# Editing a minibinder against PhnH

The target was alpha-D-ribose 1-methylphosphonate 5-triphosphate synthase subunit PhnH from Pleomorphomonas.

Target sequence: MPHATSLLDASLDGGFGQPVFEAQAAFRLLMDAMARPGSRHRVDADVAASGLSGPAQATLALTLCDADTPVWCNDAPPALGAWLAFHTGASLTIVPGEAAFAFVGPGGAVPDDLPLGTQDYPDRSATLVVEVRGFGEGERFRLAGPGIDGSCDLAVDGLPEDFAAFRAANRALFPRGLDVVLTAGREIVALPRSTHFIPSEG

Starting binder sequence: DEEEELKEAYKSFRKILKDLLKFFYFNADPKDFKEARELLEYIIDLFEEALESVEDGDGEVIEEYQERFDEAFEYMMDYRRER

Predicted structure:
Amino acid sequence: MPHATSLLDASLDGGFGQPVFEAQAAFRLLMDAMARPGSRHRVDADVAASGLSGPAQATLALTLCDADTPVWCNDAPPALGAWLAFHTGASLTIVPGEAAFAFVGPGGAVPDDLPLGTQDYPDRSATLVVEVRGFGEGERFRLAGPGIDGSCDLAVDGLPEDFAAFRAANRALFPRGLDVVLTAGREIVALPRSTHFIPSEG
Amino acid sequence: DEEEELKEAYKSFRKILKDLLKFFYFNADPKDFKEARELLEYIIDLFEEALESVEDGDGEVIEEYQERFDEAFEYMMDYRRER
Repeated sequence: MPHATSLLDASLDGGFGQPVFEAQAAFRLLMDAMARPGSRHRVDADVAASGLSGPAQATLALTLCDADTPVWCNDAPPALGAWLAFHTGASLTIVPGEAAFAFVGPGGAVPDDLPLGTQDYPDRSATLVVEVRGFGEGERFRLAGPGIDGSCDLAVDGLPEDFAAFRAANRALFPRGLDVVLTAGREIVALPRSTHFIPSEG
Repeated sequence: DEEEELKEAYKSFRKILKDLLKFFYFNADPKDFKEARELLEYIIDLFEEALESVEDGDGEVIEEYQERFDEAFEYMMDYRRER
């Protein structure tokens, strides 16, 4: 079947060209992003996967996913499963409660039942990766917490509905809860569970 | 062979780095963050040295770097447990 063979070939493209060096660069970038929540970082790798919204999401998957991290993705095409298995060893799950990573595309709904960790093992939570339209415009937040000197401002266009309420509910669970990474094309902004939103006066 | 040893070292390196990133997600103390970052940079440097040693055909060095990776990981896990 020429069409099926062509689809499978496309599903295997888009990984790191030099996996060791590119994964190392991605880890350092992600560490910097977590160290300065709300700051903008840009991935350089030429990576792509059908079903992931851009190079930032593909970089996160290639860097962080493995056989021990089931992946949930809204509207996941079959090619994504093959791509993940080939490049990372990870499998797709249709059950949000099994996910270690959840990838949400533009305008996609955040699933309700992602793992939140336990009091004894709060790190057994999902990481939520949400594609947004962009940074510097849109809904505005003031952030505080570890890695932030006083407070900092973040503007995001294209967030899911009620994102501020989601963050407040997530904060109430601390030390349990979700860690969030926002992506826009090649850009990444990390919002760890320890980062809290200060109510805006405007 | 050396290729298989490199792949195994890379998997171990990835696991250590993923665990350090989860440590950052959980750890709220700025002092702990600085130490964790220094540990991560040290582990990255060890991996680069190990990669260069494999190119020189010294497989014995790979096992030494794996031991150092394991020590760094144990330090990180002990640190996390005291939190």

Every structure and binding outcome described here was predicted by computation, not measured.

## Round 1: R14L

R14L, in the binder's first helix, was predicted to weaken binding relative to the starting design, the initial reference. Neither version had a reliable placement on the target, so contacts could not explain the difference.

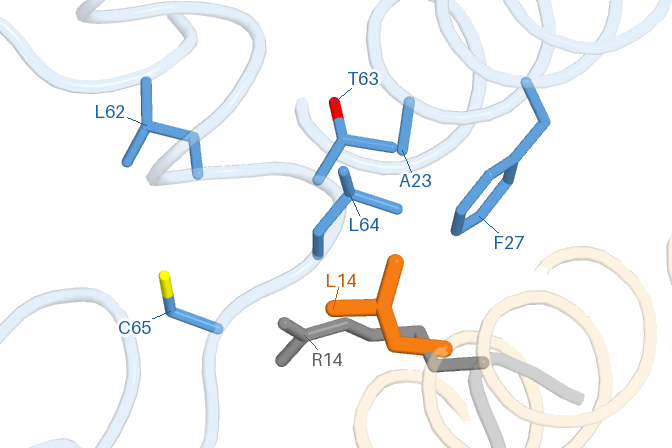
R14L near Phe27, Thr63 and Cys65, with the old side chain gray, the new one orange and target residues blue. Throughout, dashed lines are the polar contacts of just the one model drawn; the text counts only contacts that most of the models share.

## Round 2: K22I

K22I was computed to be unfavorable. It replaced a positive charge on the first helix with a branched hydrocarbon, and the binding mode remained uncertain.

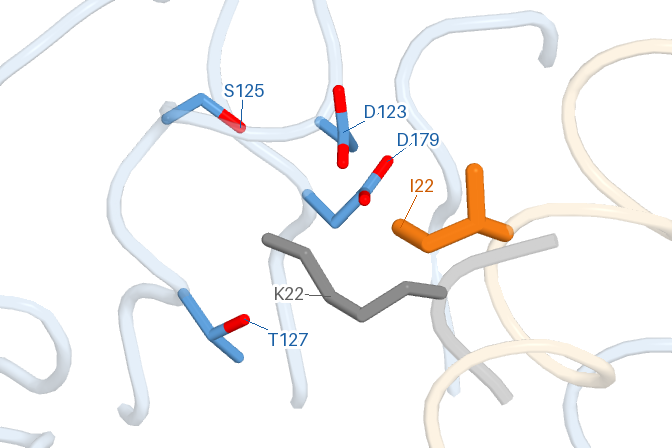
K22I near target Asp123, Ser125, Thr127 and Asp179.

## Round 3: F33V

Shrinking a second-helix side chain with F33V was predicted to be harmless but brought no gain. With neither version docked convincingly, this said little about the position.

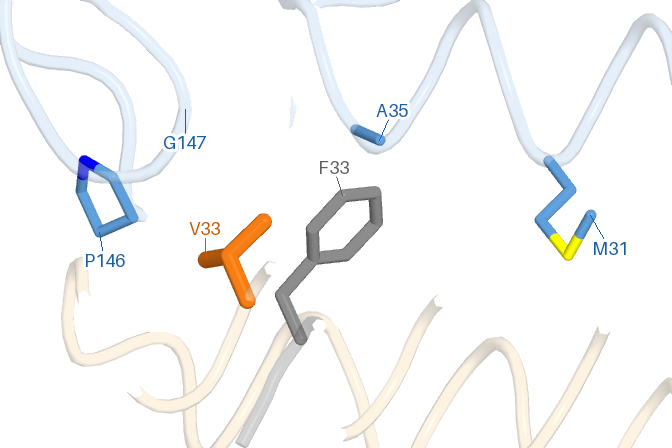
F33V near target Ala35, Pro146 and Gly147.

## Round 4: L51S

L51S left predicted binding about unchanged. A small polar residue on the second helix defined the complex no better than leucine had, and the starting design remained the reference.

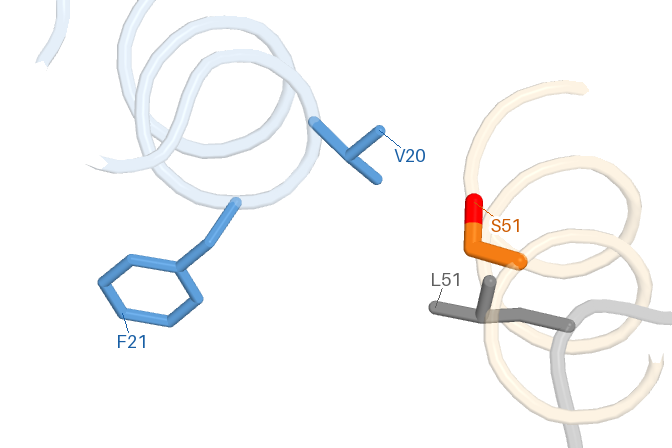
L51S near target Val20 and Phe21.

## Round 5: R37W/F47K

R37W/F47K was predicted to be harmful. The edits removed a charge at one second-helix position and added one at another, but no dependable complex emerged to explain the result.

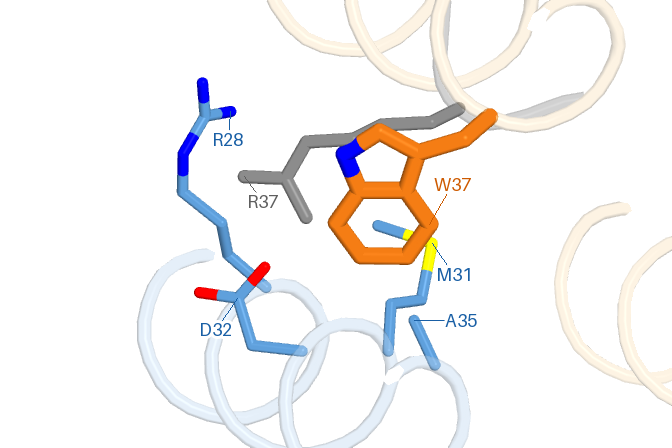
R37W near target Arg28, Met31 and Asp32.

## Round 6: Y10F/F13Y

Y10F/F13Y was predicted to strengthen binding greatly and became the reference. The pair effectively moved a hydroxyl along the first helix, and the binder now took up a well-defined position. Its Phe10 lay against target Val20, Ala23 and Phe27, while its Tyr13 made no consistent contact. That nonpolar patch plausibly suited a ring without a hydroxyl, although neither edit was tested alone.

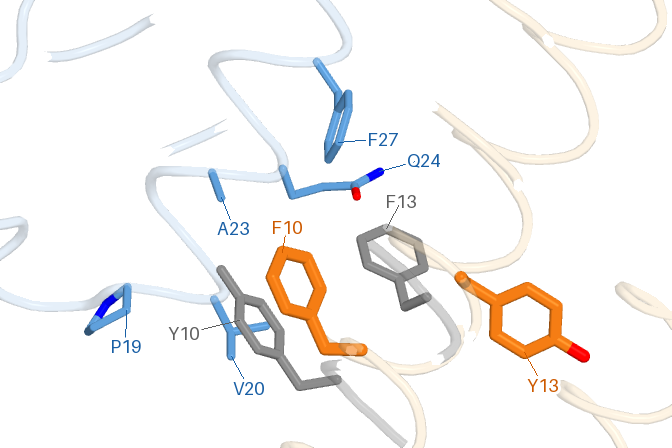
Y10F/F13Y near target Val20, Ala23, Gln24 and Phe27.

## Round 7: K22H

K22H was computed to be strongly unfavorable. In the reference, binder Lys22 rested against target Asp123, hydrogen-bonded to Ser125 and Thr127, and formed a salt bridge with Asp179, despite the like charge of nearby Arg193. With histidine, the complex was no longer well defined. A shorter, mostly neutral side chain probably could not replace lysine's long reach and charged tip.

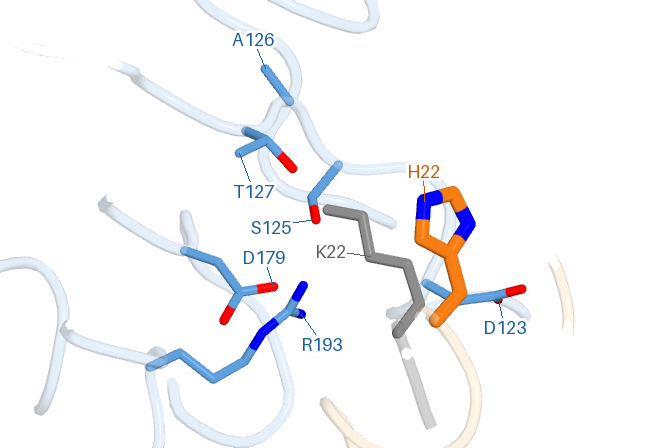
K22H near target Ser125, Thr127, Asp179 and Arg193.

## Round 8: L6M

The conservative edit L6M was predicted to weaken binding sharply. Leu6, early in the binder's first helix, had touched target Val20, whereas the methionine variant had no reliable placement. Branched leucine may have fitted better, but this modest contact did not explain so large an effect.

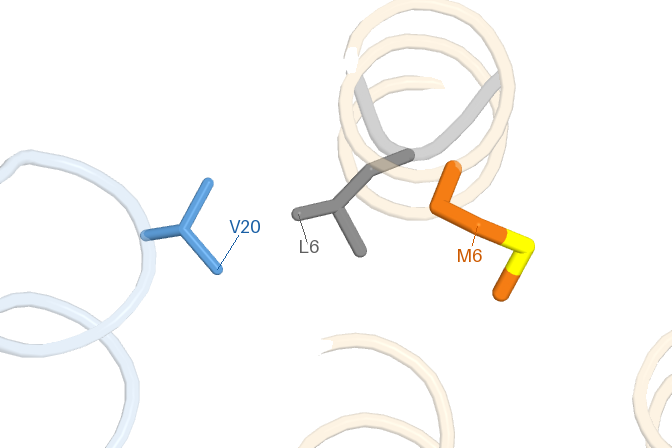
L6M near target Val20.

## Round 9: R14N/L51M

R14N/L51M was predicted to be very harmful. Binder Arg14 had lain against target Phe27 and hydrogen-bonded to the backbone of Thr63 and Cys65, while binder Leu51 had packed against target Phe21 and Gln24. The variant did not dock convincingly. Asparagine was probably too short to take over from arginine, but methionine may also have contributed.

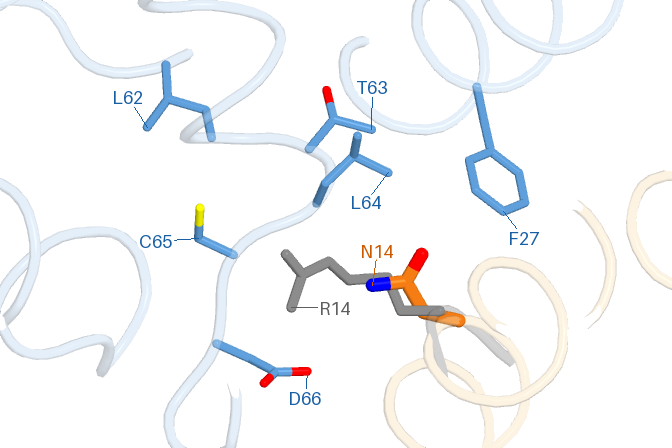
R14N near target Phe27, Thr63, Cys65 and Asp66.

## Round 10: L51Q

L51Q was predicted to weaken binding. Glutamine gave up leucine's packing against target Phe21 and Gln24 and only grazed Val20. Binder Glu41 gained a salt bridge with target Arg28, and binder Ile44 gained packing on Gln24, but binder residues 22, 25 and 26 lost contacts. Once the binder had a defined position, a nonpolar side chain appeared to suit this site better.

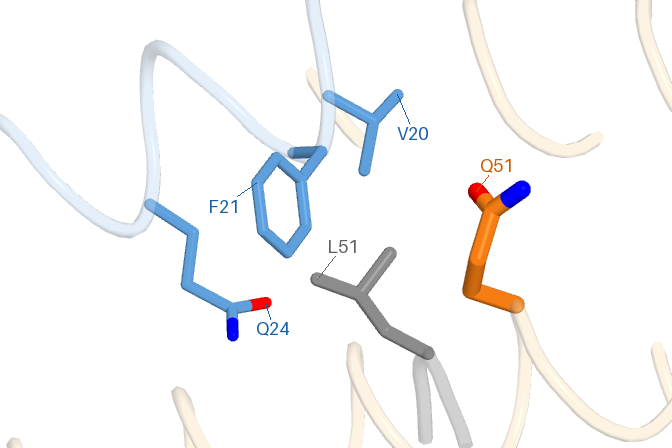
L51Q near target Val20, Phe21 and Gln24.

## Round 11: D45Y

D45Y was computed to be highly unfavorable. It removed the salt bridge between Asp45, on the binder's second helix, and target Arg28, and the binding mode became uncertain. Lost charge pairing was a likely cause, perhaps compounded by tyrosine's bulk.

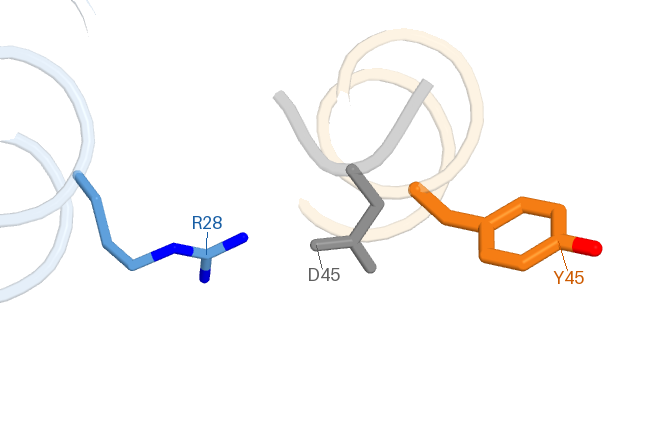
D45Y near target Arg28, with the variant superimposed on the earlier design's pose.

## Round 12: L17M/N27A

L17M/N27A was predicted to be helpful and was carried forward. Binder Met17 packed against target Phe27 as leucine had, and the binder's loop residue 27 still only brushed target Pro146. Binder Tyr13 gained packing on Phe27, while the backbone of binder Ile44 lost a hydrogen bond to target Gln24. Flexible methionine may have let the first helix settle around Phe27, but the edits' contributions could not be separated.

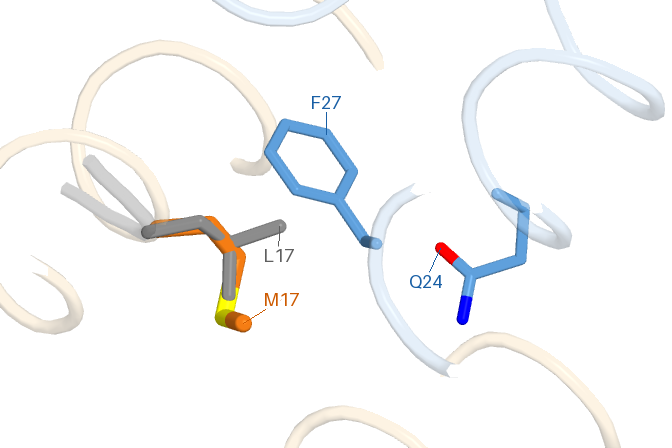
L17M near target Gln24 and Phe27.

## Round 13: Y25A

Predicted binding strengthened with Y25A, which gave the next reference. Tyr25, late in the binder's first helix, had packed against target Met34 and Asp179 and hydrogen-bonded through its backbone to Ser194. Alanine surrendered the packing, kept the hydrogen bonding and added a backbone-to-backbone bond with Ser194. Removing the ring probably let the main chains approach more closely.

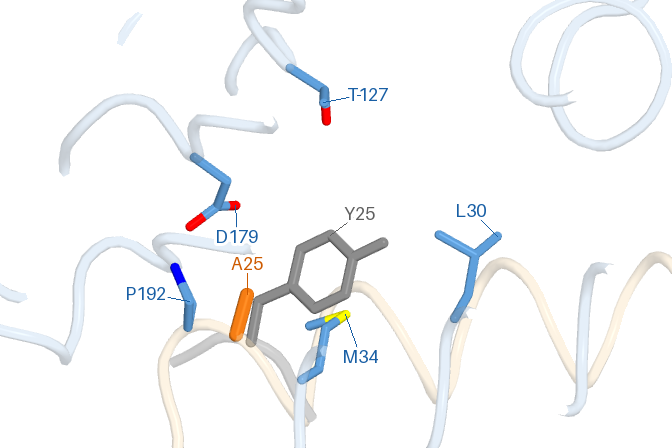
Y25A near target Met34, Asp179 and Pro192.

## Round 14: F10D/R14L

F10D/R14L was predicted to weaken binding severely. Binder Asp10 retained contact with target Val20 but not with Ala23 or Phe27. Binder Leu14 only skimmed the target, losing arginine's packing on Phe27, its hydrogen bonds to the Thr63 and Cys65 backbone, and its salt bridge with Asp66. Binder Tyr13 and Phe26 also lost contacts. Either a charge on the nonpolar patch or the loss of arginine's polar tip could have been costly.

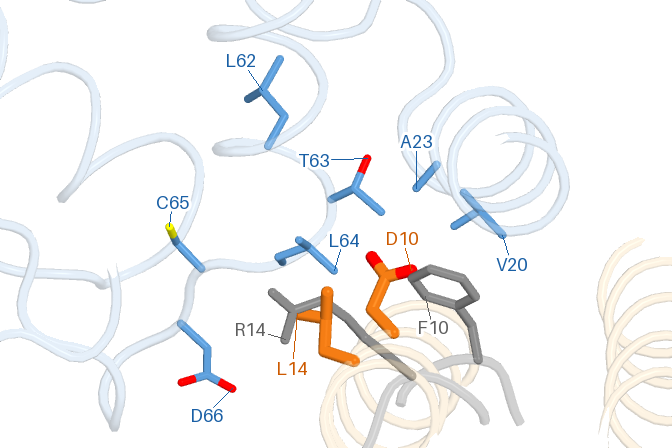
F10D/R14L near target Val20, Ala23, Thr63, Cys65 and Asp66.

## Round 15: F33M

F33M was computed to be markedly unfavorable. Methionine touched target Ala35, Pro146 and Gly147 just as phenylalanine had, so local contacts did not explain the result. Elsewhere, binder Leu51 gained target Val20, but binder Phe10, Leu21 and Phe26 lost their packing on target Phe27, Met34 and Phe174, respectively. The rigid ring may have helped align the whole docked binder.

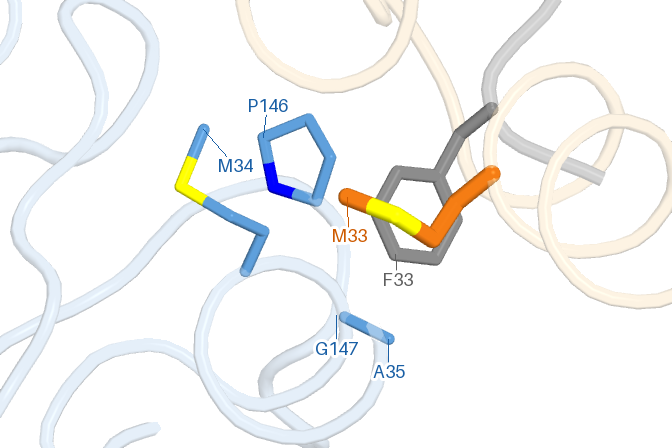
F33M near target Ala35, Pro146 and Gly147.

## Round 16: K22H

Made on the current reference, K22H was again predicted to be harmful, though less severely. Histidine stayed against target Asp123 and hydrogen-bonded to its backbone, to Ser125 and to Arg193. It relieved the like-charge pairing with Arg193 but lost the Thr127 hydrogen bond and the Asp179 salt bridge, which apparently mattered more.

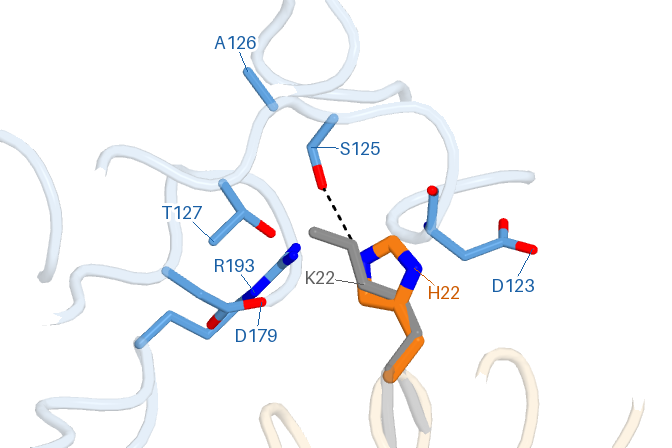
K22H near target Asp123, Ser125, Asp179 and Arg193.

## Round 17: E48D

E48D was predicted to strengthen binding, and the variant became the reference. On the binder's second helix, aspartate preserved glutamate's packing on target Gln24 and its salt bridge with Arg28, and added a hydrogen bond to Gln24. Binder Arg37 also no longer lay close to the like charge of target Arg36. The shorter side chain seemed to place its carboxylate where it could serve both partners.

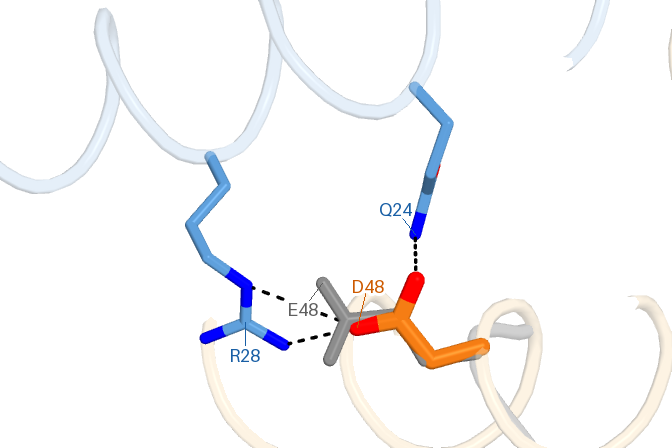
E48D near target Gln24 and Arg28.

## Round 18: R14Y/F33V

R14Y/F33V was computed to be strongly unfavorable. Binder Tyr14 kept the packing on target Phe27 but lost arginine's bonds to Thr63, Cys65 and Asp66. Binder Val33 reached target Ala35 and Pro146 but not Gly147. Binder Arg37 gained a salt bridge with target Asp32 while nearing Arg36 again, and binder Phe10, Ala25 and Phe26 lost contacts. Both edits plausibly contributed, but their shares were unknown.

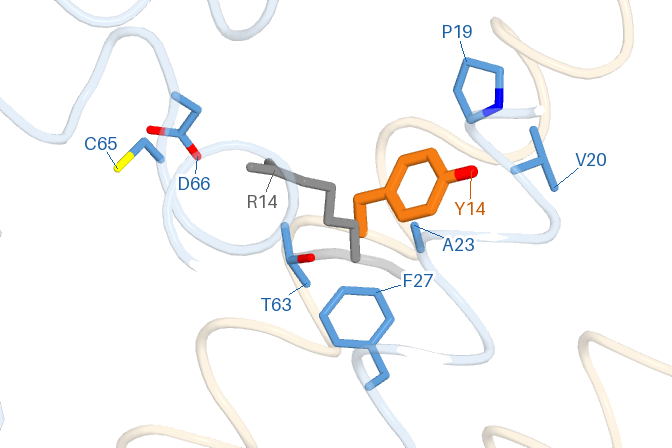
R14Y near target Phe27, Thr63, Cys65 and Asp66.

## The final design

The best design came from round 17 and carried Y10F/F13Y/L17M/Y25A/N27A/E48D. It was predicted to bind far more strongly than the starting design, through a confidently modelled interface.

Final binder sequence: DEEEELKEAFKSYRKIMKDLLKFFAFAADPKDFKEARELLEYIIDLFDEALESVEDGDGEVIEEYQERFDEAFEYMMDYRRER

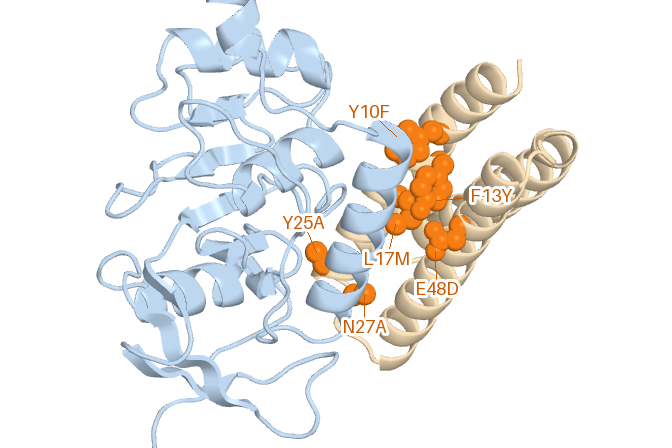
The final complex, with the target pale blue, the binder pale orange and side chains that differ from the start as orange spheres.

## What the target wants from a binder

The predictions favored a first helix that covered target Val20, Ala23, Phe27, Leu30 and Met34 with binder Leu6, Phe10, Tyr13, Met17 and Leu21. They also favored long, positive side chains alongside: binder Arg14 reached target Asp66 and the neighboring backbone, and binder Lys22 reached Ser125, Thr127 and Asp179. Small Ala25 suited the backbone contact with target Ser194. Binder Lys18, Phe24 and Phe26 added further contacts but were never edited.

On the second helix, the predictions favored Phe33 against target Ala35, Pro146 and Gly147, acids at positions 45 and 48 facing target Arg28, and Leu51 against target Phe21. Aspartate was preferred to glutamate at 48, where it also bonded to target Gln24.

The models argued against replacing Arg14, Lys22 or Asp45 with uncharged residues, putting a bulky ring at 25, or making position 51 polar in a docked design. An acid at 10 was suspect, though tested only in a pair. Similar hydrophobic residues were not interchangeable either: methionine was predicted to be very harmful at both 6 and 33.